Tuning a nanobody against an HrcA family transcriptional regulator

The target was an HrcA family transcriptional regulator from the Patescibacteria group.

Target sequence: MGIDPKLLALLDVVIDNYICKGEPVGSKFLHSLEDIEYAPSTLRKYLNVLEKSGMVYQPYNSSGRIPTVQ

Starting nanobody, numbered sequentially along the chain: QVQLVESGGGLVQAGGSLRLSCAASGSISNISPTGWYRQAPGKQRELVAAILRTGVLIYADSVKGRFTISRDNAKNTVYLQMNSLKPGDTAVYYCNLVRRSSGRFYEYWGQGTQVTVSS

All structures and binding outcomes here were computed, and none was measured in an experiment.

1. In the G103P variant, predicted recognition of the target was intact. Gly103, in the binder's CDR3 loop, made a backbone-to-backbone hydrogen bond with target Glu37. Proline kept that bond and rested against the same residue, but binder Leu47 and Arg104 lost touch with target Met1 and Tyr38, respectively. The starting design remained the best so far.

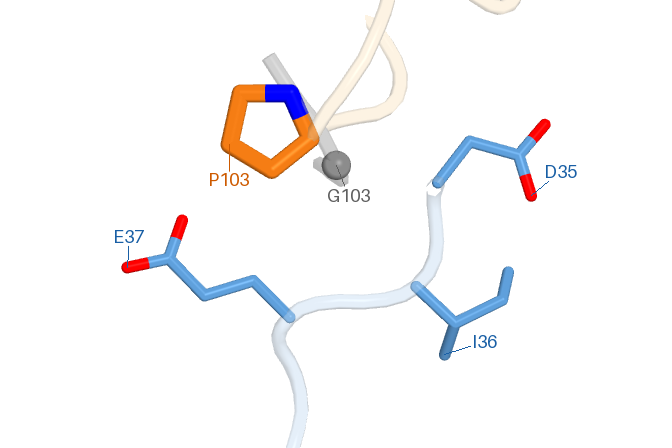
G103P beside target Asp35, Ile36 and Glu37, with the old side chain in gray, the new one in orange and target residues in blue. Here and below, any dashes link polar atoms that lie close in one sampled model; only those that persist from model to model count as bonds in the text.

2. When P33W, T54S and G103N were introduced together, predicted binding declined sharply. Pro33 in CDR1 had leaned on target Leu8 and Ala9, Thr54 in CDR2 had touched target Ile15, and Gly103 had bonded to target Glu37. The variant could not be placed reliably and was dropped. Tryptophan may have been too bulky beside the target helix, though its effect was not isolated.

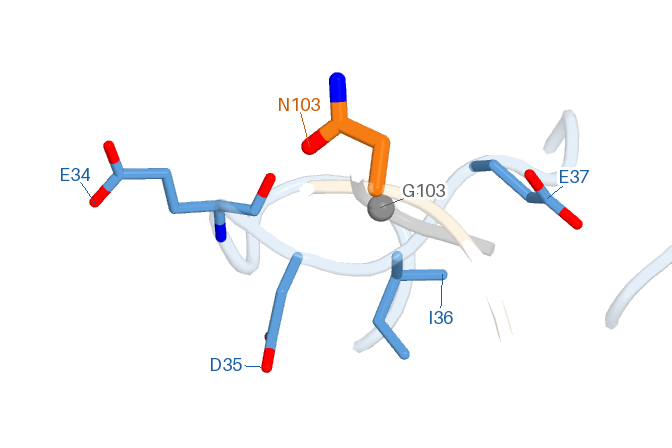
G103N with target Glu34, Asp35, Ile36 and Glu37.

3. S102K was neutral for predicted binding. Serine at this CDR3 position only grazed target Glu37, and lysine did the same, forming no salt bridge despite its complementary charge. A new contact between binder Val56 and target Val69 brought no clear advantage, and serine stayed.

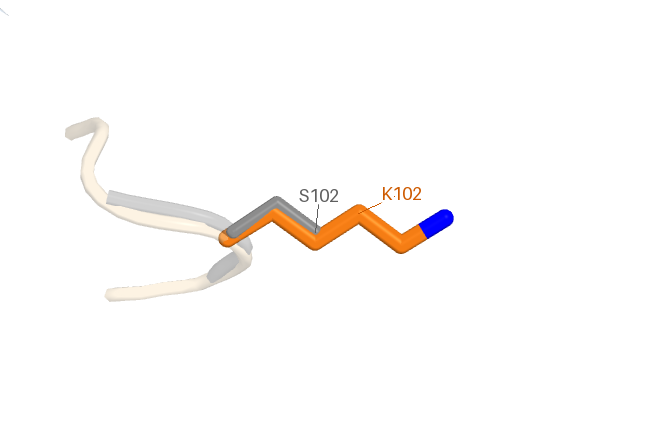
S102K, with no target residue near enough to draw.

4. Put simply, R100K, F105I and E107W were predicted to make the binder stick less tightly. Within CDR3, Phe105 had nestled among target Lys6, Ala9, Leu10, Ile36 and Tyr38, whereas isoleucine reached only Ala9. Lys100 lost arginine's salt bridge to target Asp35, while Trp107 still lay against target Pro5 and Lys6. The backbone bonds to target Glu37 and Tyr38 also disappeared. Losing the aromatic ring at 105 plausibly loosened the loop, and none of these swaps was kept.

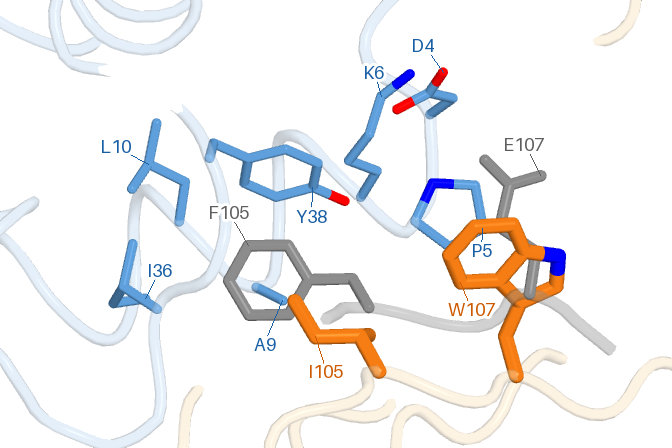
F105I and E107W with target Pro5, Lys6, Ala9, Leu10, Ile36 and Tyr38.

5. Against the target, the P33S, R100D and F105I variant was predicted to perform worse than the best design so far. It had no dependable bound structure, so only the old contacts offered clues. Serine offered less nonpolar surface to target Leu8 and Ala9, aspartate put a negative charge where arginine had paired with target Asp35, and the Phe105 ring was gone again. Any of these could have contributed, and the set was discarded.

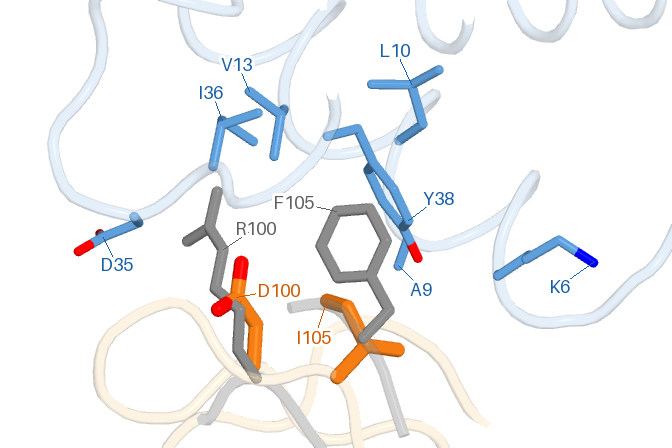
F105I and R100D with target Lys6, Ala9, Leu10, Val13, Asp35, Ile36 and Tyr38.

6. In the G103H variant, computed recognition of the target was preserved. Histidine exchanged the backbone bond with target Glu37 for a hydrogen bond to the backbone of target Glu34. Binder Arg100 and Arg104 gained salt bridges to target Asp16 and Glu37, while backbone bonds to target Met1 and Tyr38 vanished. The gains and losses apparently balanced, and glycine was retained.

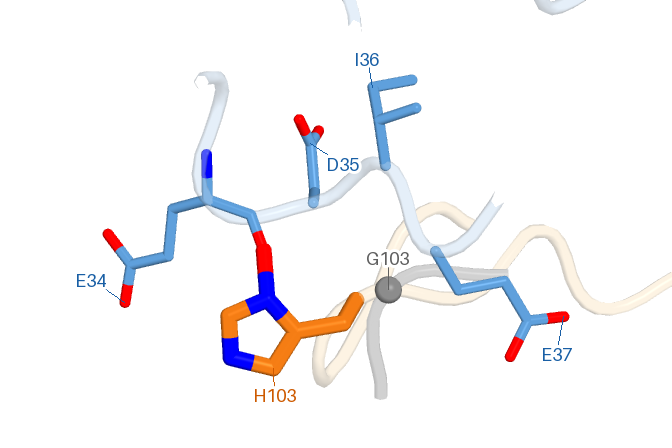
G103H alongside target Glu34, Asp35, Ile36 and Glu37.

7. When L52A, R53P and V98I went into the best design so far, predicted binding fell steeply. In CDR2, Leu52 had covered target Leu11 and Asp12, and Arg53 had made a backbone hydrogen bond to target Asp12 and a salt bridge to Asp16. Val98 in CDR3 had touched target Pro5 and Ala9. No convincing complex emerged, and the swaps were left behind. Alanine's small size and proline's missing backbone NH could both have undermined CDR2's hold, though the larger Ile98 could not be ruled out.

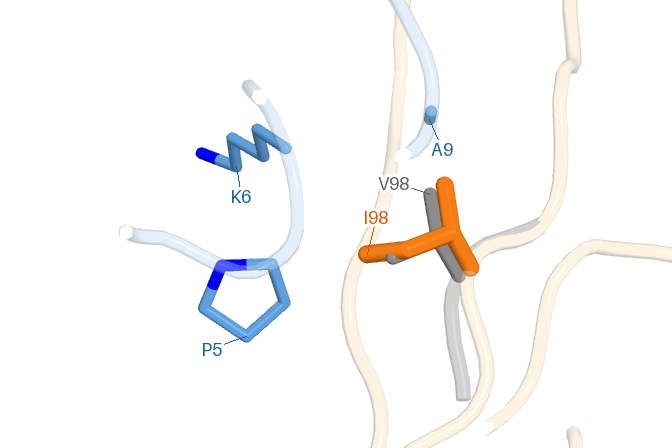
V98I with target Pro5, Lys6 and Ala9.

8. The combination of I58L, R100K and F105M was unfavorable for predicted binding. Leu58 in CDR2 still touched target Met55, and Lys100 kept the salt bridge to target Asp35. Met105, however, reached only target Ala9 and Tyr38 and lost the backbone bond to the latter. This again suggested that phenylalanine's broad ring suited the site better than an aliphatic chain, although position 105 was never changed alone. The starting design stood.

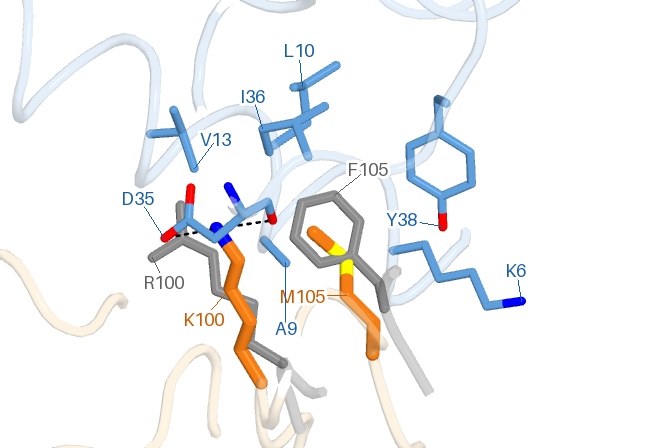
F105M and R100K with target Lys6, Ala9, Leu10, Asp35, Ile36 and Tyr38.

9. Put simply, P33M made the binder stick more tightly in the prediction. Where proline had touched target Leu8 and Ala9, methionine lay against Pro5 and Leu8, its flexible chain probably fitting this nonpolar patch better. Binder Leu52 also reached target Leu8, and framework Tyr37 gained a hydrogen bond to the backbone of target Ile3. Despite losses that included the bond from binder Ser32 to target Asp12, this became the best design so far.

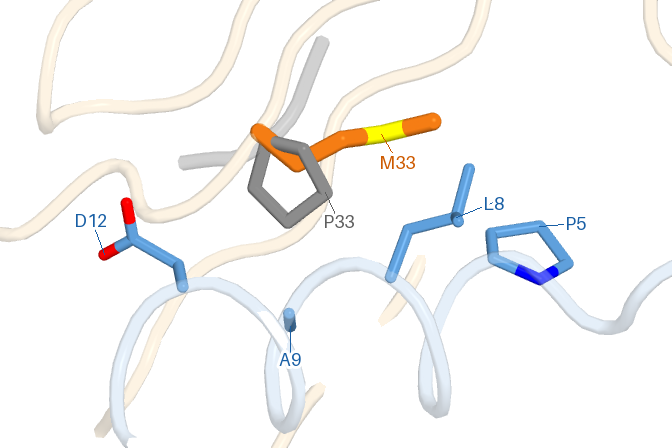
P33M with target Pro5, Leu8, Ala9 and Asp12.

10. Against the target, the A50D, T54G and Y59P variant was predicted to perform far worse than the Met33 design. In that design, Thr54 hydrogen-bonded to target Asp12 and sat against Ile15 and Asp16. Glycine removed its side chain, Asp50 brought a charge near target Leu8, and proline may have distorted the backbone at 59, which had no consistent target contact. With no trustworthy structure for the variant, these remained guesses, and all three CDR2 swaps were rejected.

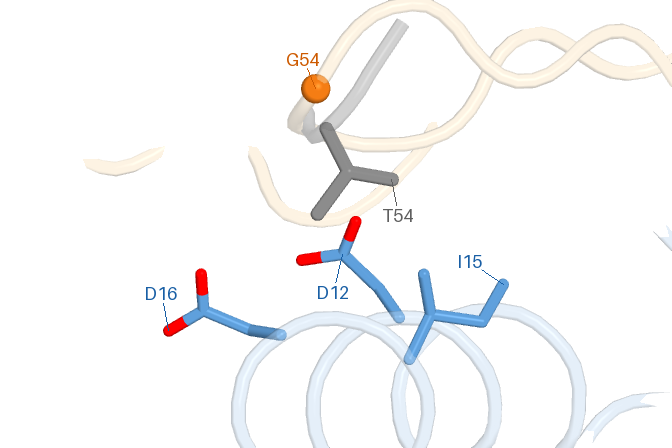
T54G, with the variant laid onto the earlier design's pose, beside target Asp12, Ile15 and Asp16.

11. In the S32K, Y106R and E107D variant, predicted recognition of the target was better. Lys32 in CDR1 kept serine's contact with target Ala9 and added a salt bridge to Asp12. In CDR3, Asp107 preserved glutamate's salt bridge to target Lys6, while neither residue at 106 engaged the target consistently. The new charge pair was a plausible contributor, but the credit belonged to the set, which was carried forward whole.

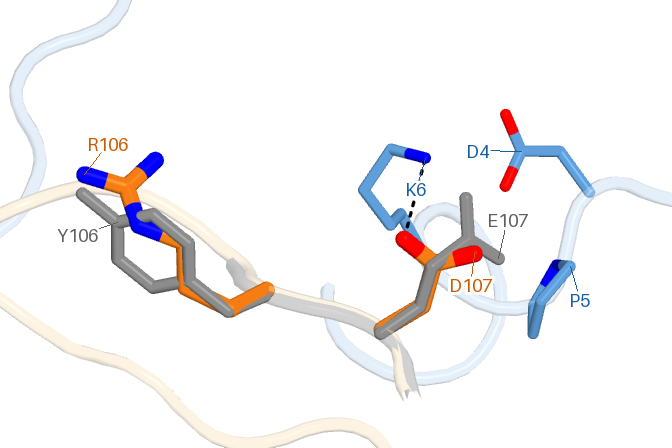
E107D and Y106R with target Asp4, Pro5 and Lys6.

12. When L52M, N96I and D107Q were added, predicted binding declined. Met52 kept leucine's contacts with target Leu8, Leu11 and Asp12, and Ile96 in CDR3 still touched target Pro5. The clearest change was at 107, where neutral glutamine gave up the salt bridge to target Lys6 for a hydrogen bond to Asp4 and contact with Pro5. That may have been a poor exchange, and the variant was set aside.

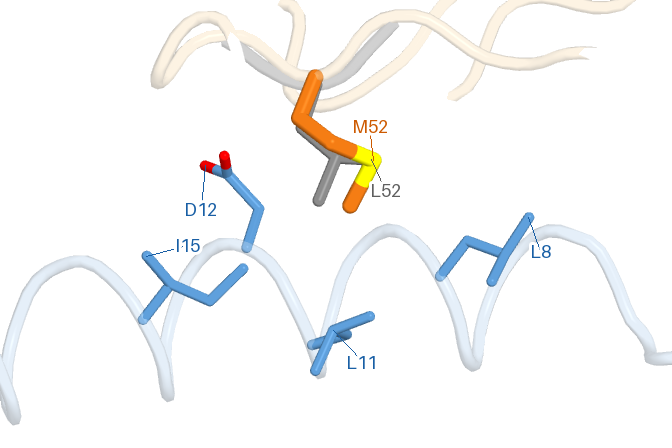
L52M with target Leu8, Leu11, Asp12 and Ile15.

13. R99K was neutral for modelled binding. Neither side chain at this CDR3 position made lasting contact with the target, and the positive charge was conserved, so the interface probably felt little difference. Arg99 stayed.

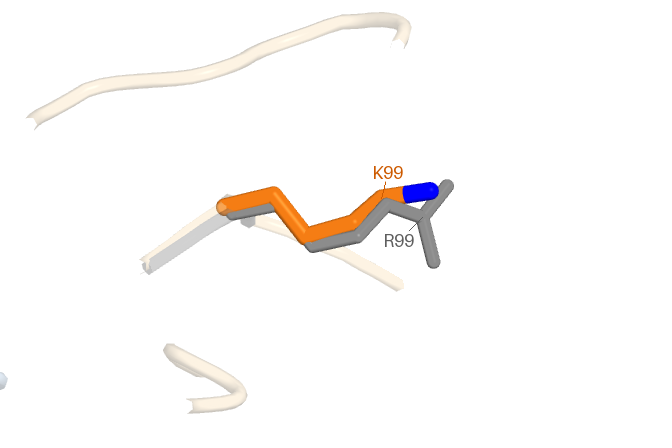
R99K, with no target residue within drawing distance.

14. Put simply, R53K, R100T and S101E were predicted to tighten the binder's grip. Lys53 kept the backbone bond to target Asp12 but lost arginine's salt bridges to Asp12 and Asp16. Thr100 only brushed its former salt-bridge partner, target Asp35, and Glu101 in CDR3, like serine before it, made no regular contact. Even binder Lys32 lost its bridge to target Asp12. The contacts did not explain the gain, but all three swaps joined the best design so far.

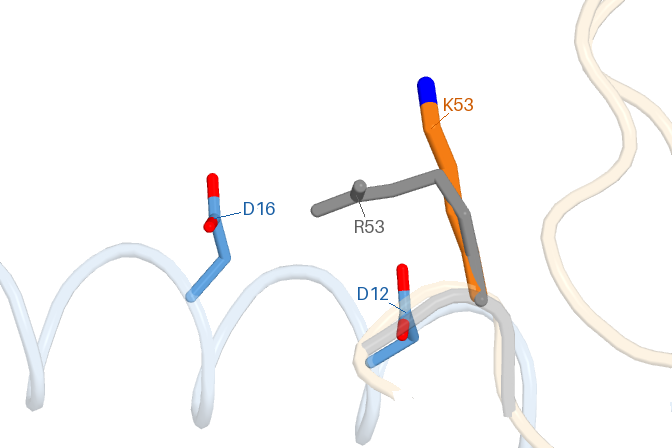
R53K with target Asp12 and Asp16.

15. Against the target, the T34R variant was predicted to perform on par with the best design so far. Neither threonine nor arginine at this CDR1 position held on to the target. New contacts from binder Lys32 to target Val13 and from binder Val56 to target Gln70 made no evident difference, and Thr34 remained.

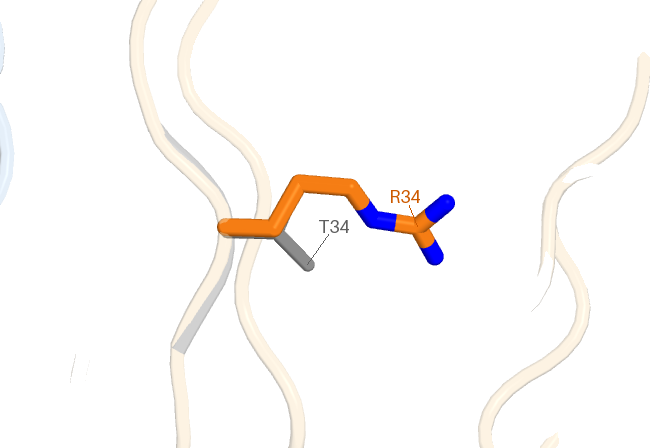
T34R, with no target residue close enough to show.

16. In the M33F variant, predicted recognition of the target was poorer. Phenylalanine kept methionine's contacts with target Pro5 and Leu8 and added Ala9. However, binder Leu52 lost its packing against target Leu8, as did binder Val98 and Asp107 against target Lys6. The rigid ring may have displaced neighbors that methionine could accommodate, and Met33 was kept.

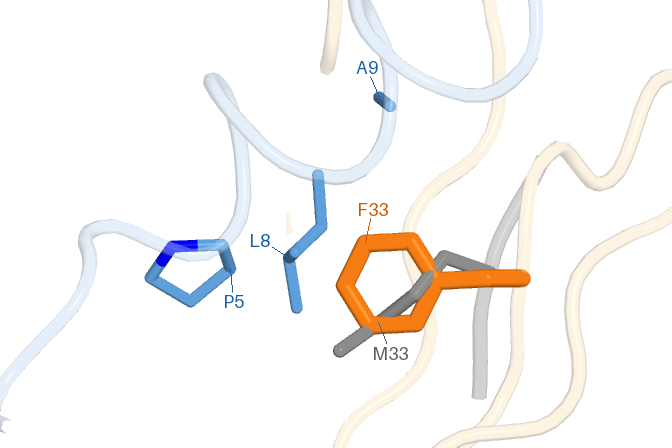
M33F with target Pro5, Leu8 and Ala9.

The best design overall was variant 14, whose predicted binding was far better than the starting nanobody's. It carried S32K, P33M, R53K, R100T, S101E, Y106R and E107D, and its interface was modelled with confidence.

Final sequence: QVQLVESGGGLVQAGGSLRLSCAASGSISNIKMTGWYRQAPGKQRELVAAILKTGVLIYADSVKGRFTISRDNAKNTVYLQMNSLKPGDTAVYYCNLVRTESGRFRDYWGQGTQVTVSS

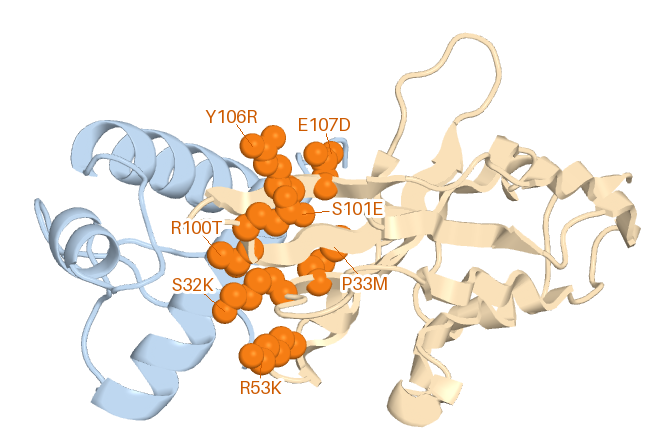
The final complex, with the target in pale blue, the binder in pale orange and side chains that differ from the start as orange spheres.

The predictions favored a binder that covered the target's helical surface from Pro5 to Asp16. Target Pro5 was surrounded by binder Met33, Tyr37, Asn96, Val98 and Trp109, and target Leu8 by binder Met33, Leu47 and Leu52. The firmest preference was for a flexible nonpolar side chain at 33, where single swaps put methionine ahead of both proline and phenylalanine.

Less directly, the grouped swaps favored an aromatic ring at 105 between the target helix and target Tyr38, and an acidic residue at 107 facing target Lys6. In CDR2, they favored a sizable nonpolar residue at 52, a backbone at 53 able to bond to target Asp12, and threonine at 54 to meet target Asp12 and Ile15.

The predictions argued against rigid aromatic bulk at 33, and against combinations that replaced Phe105, neutralized 107, or trimmed CDR2 side chains while adding proline. The single swaps at 34, 99, 102 and 103 offered little. Salt bridges alone were a poor guide, since the best design shed several as its predicted binding improved.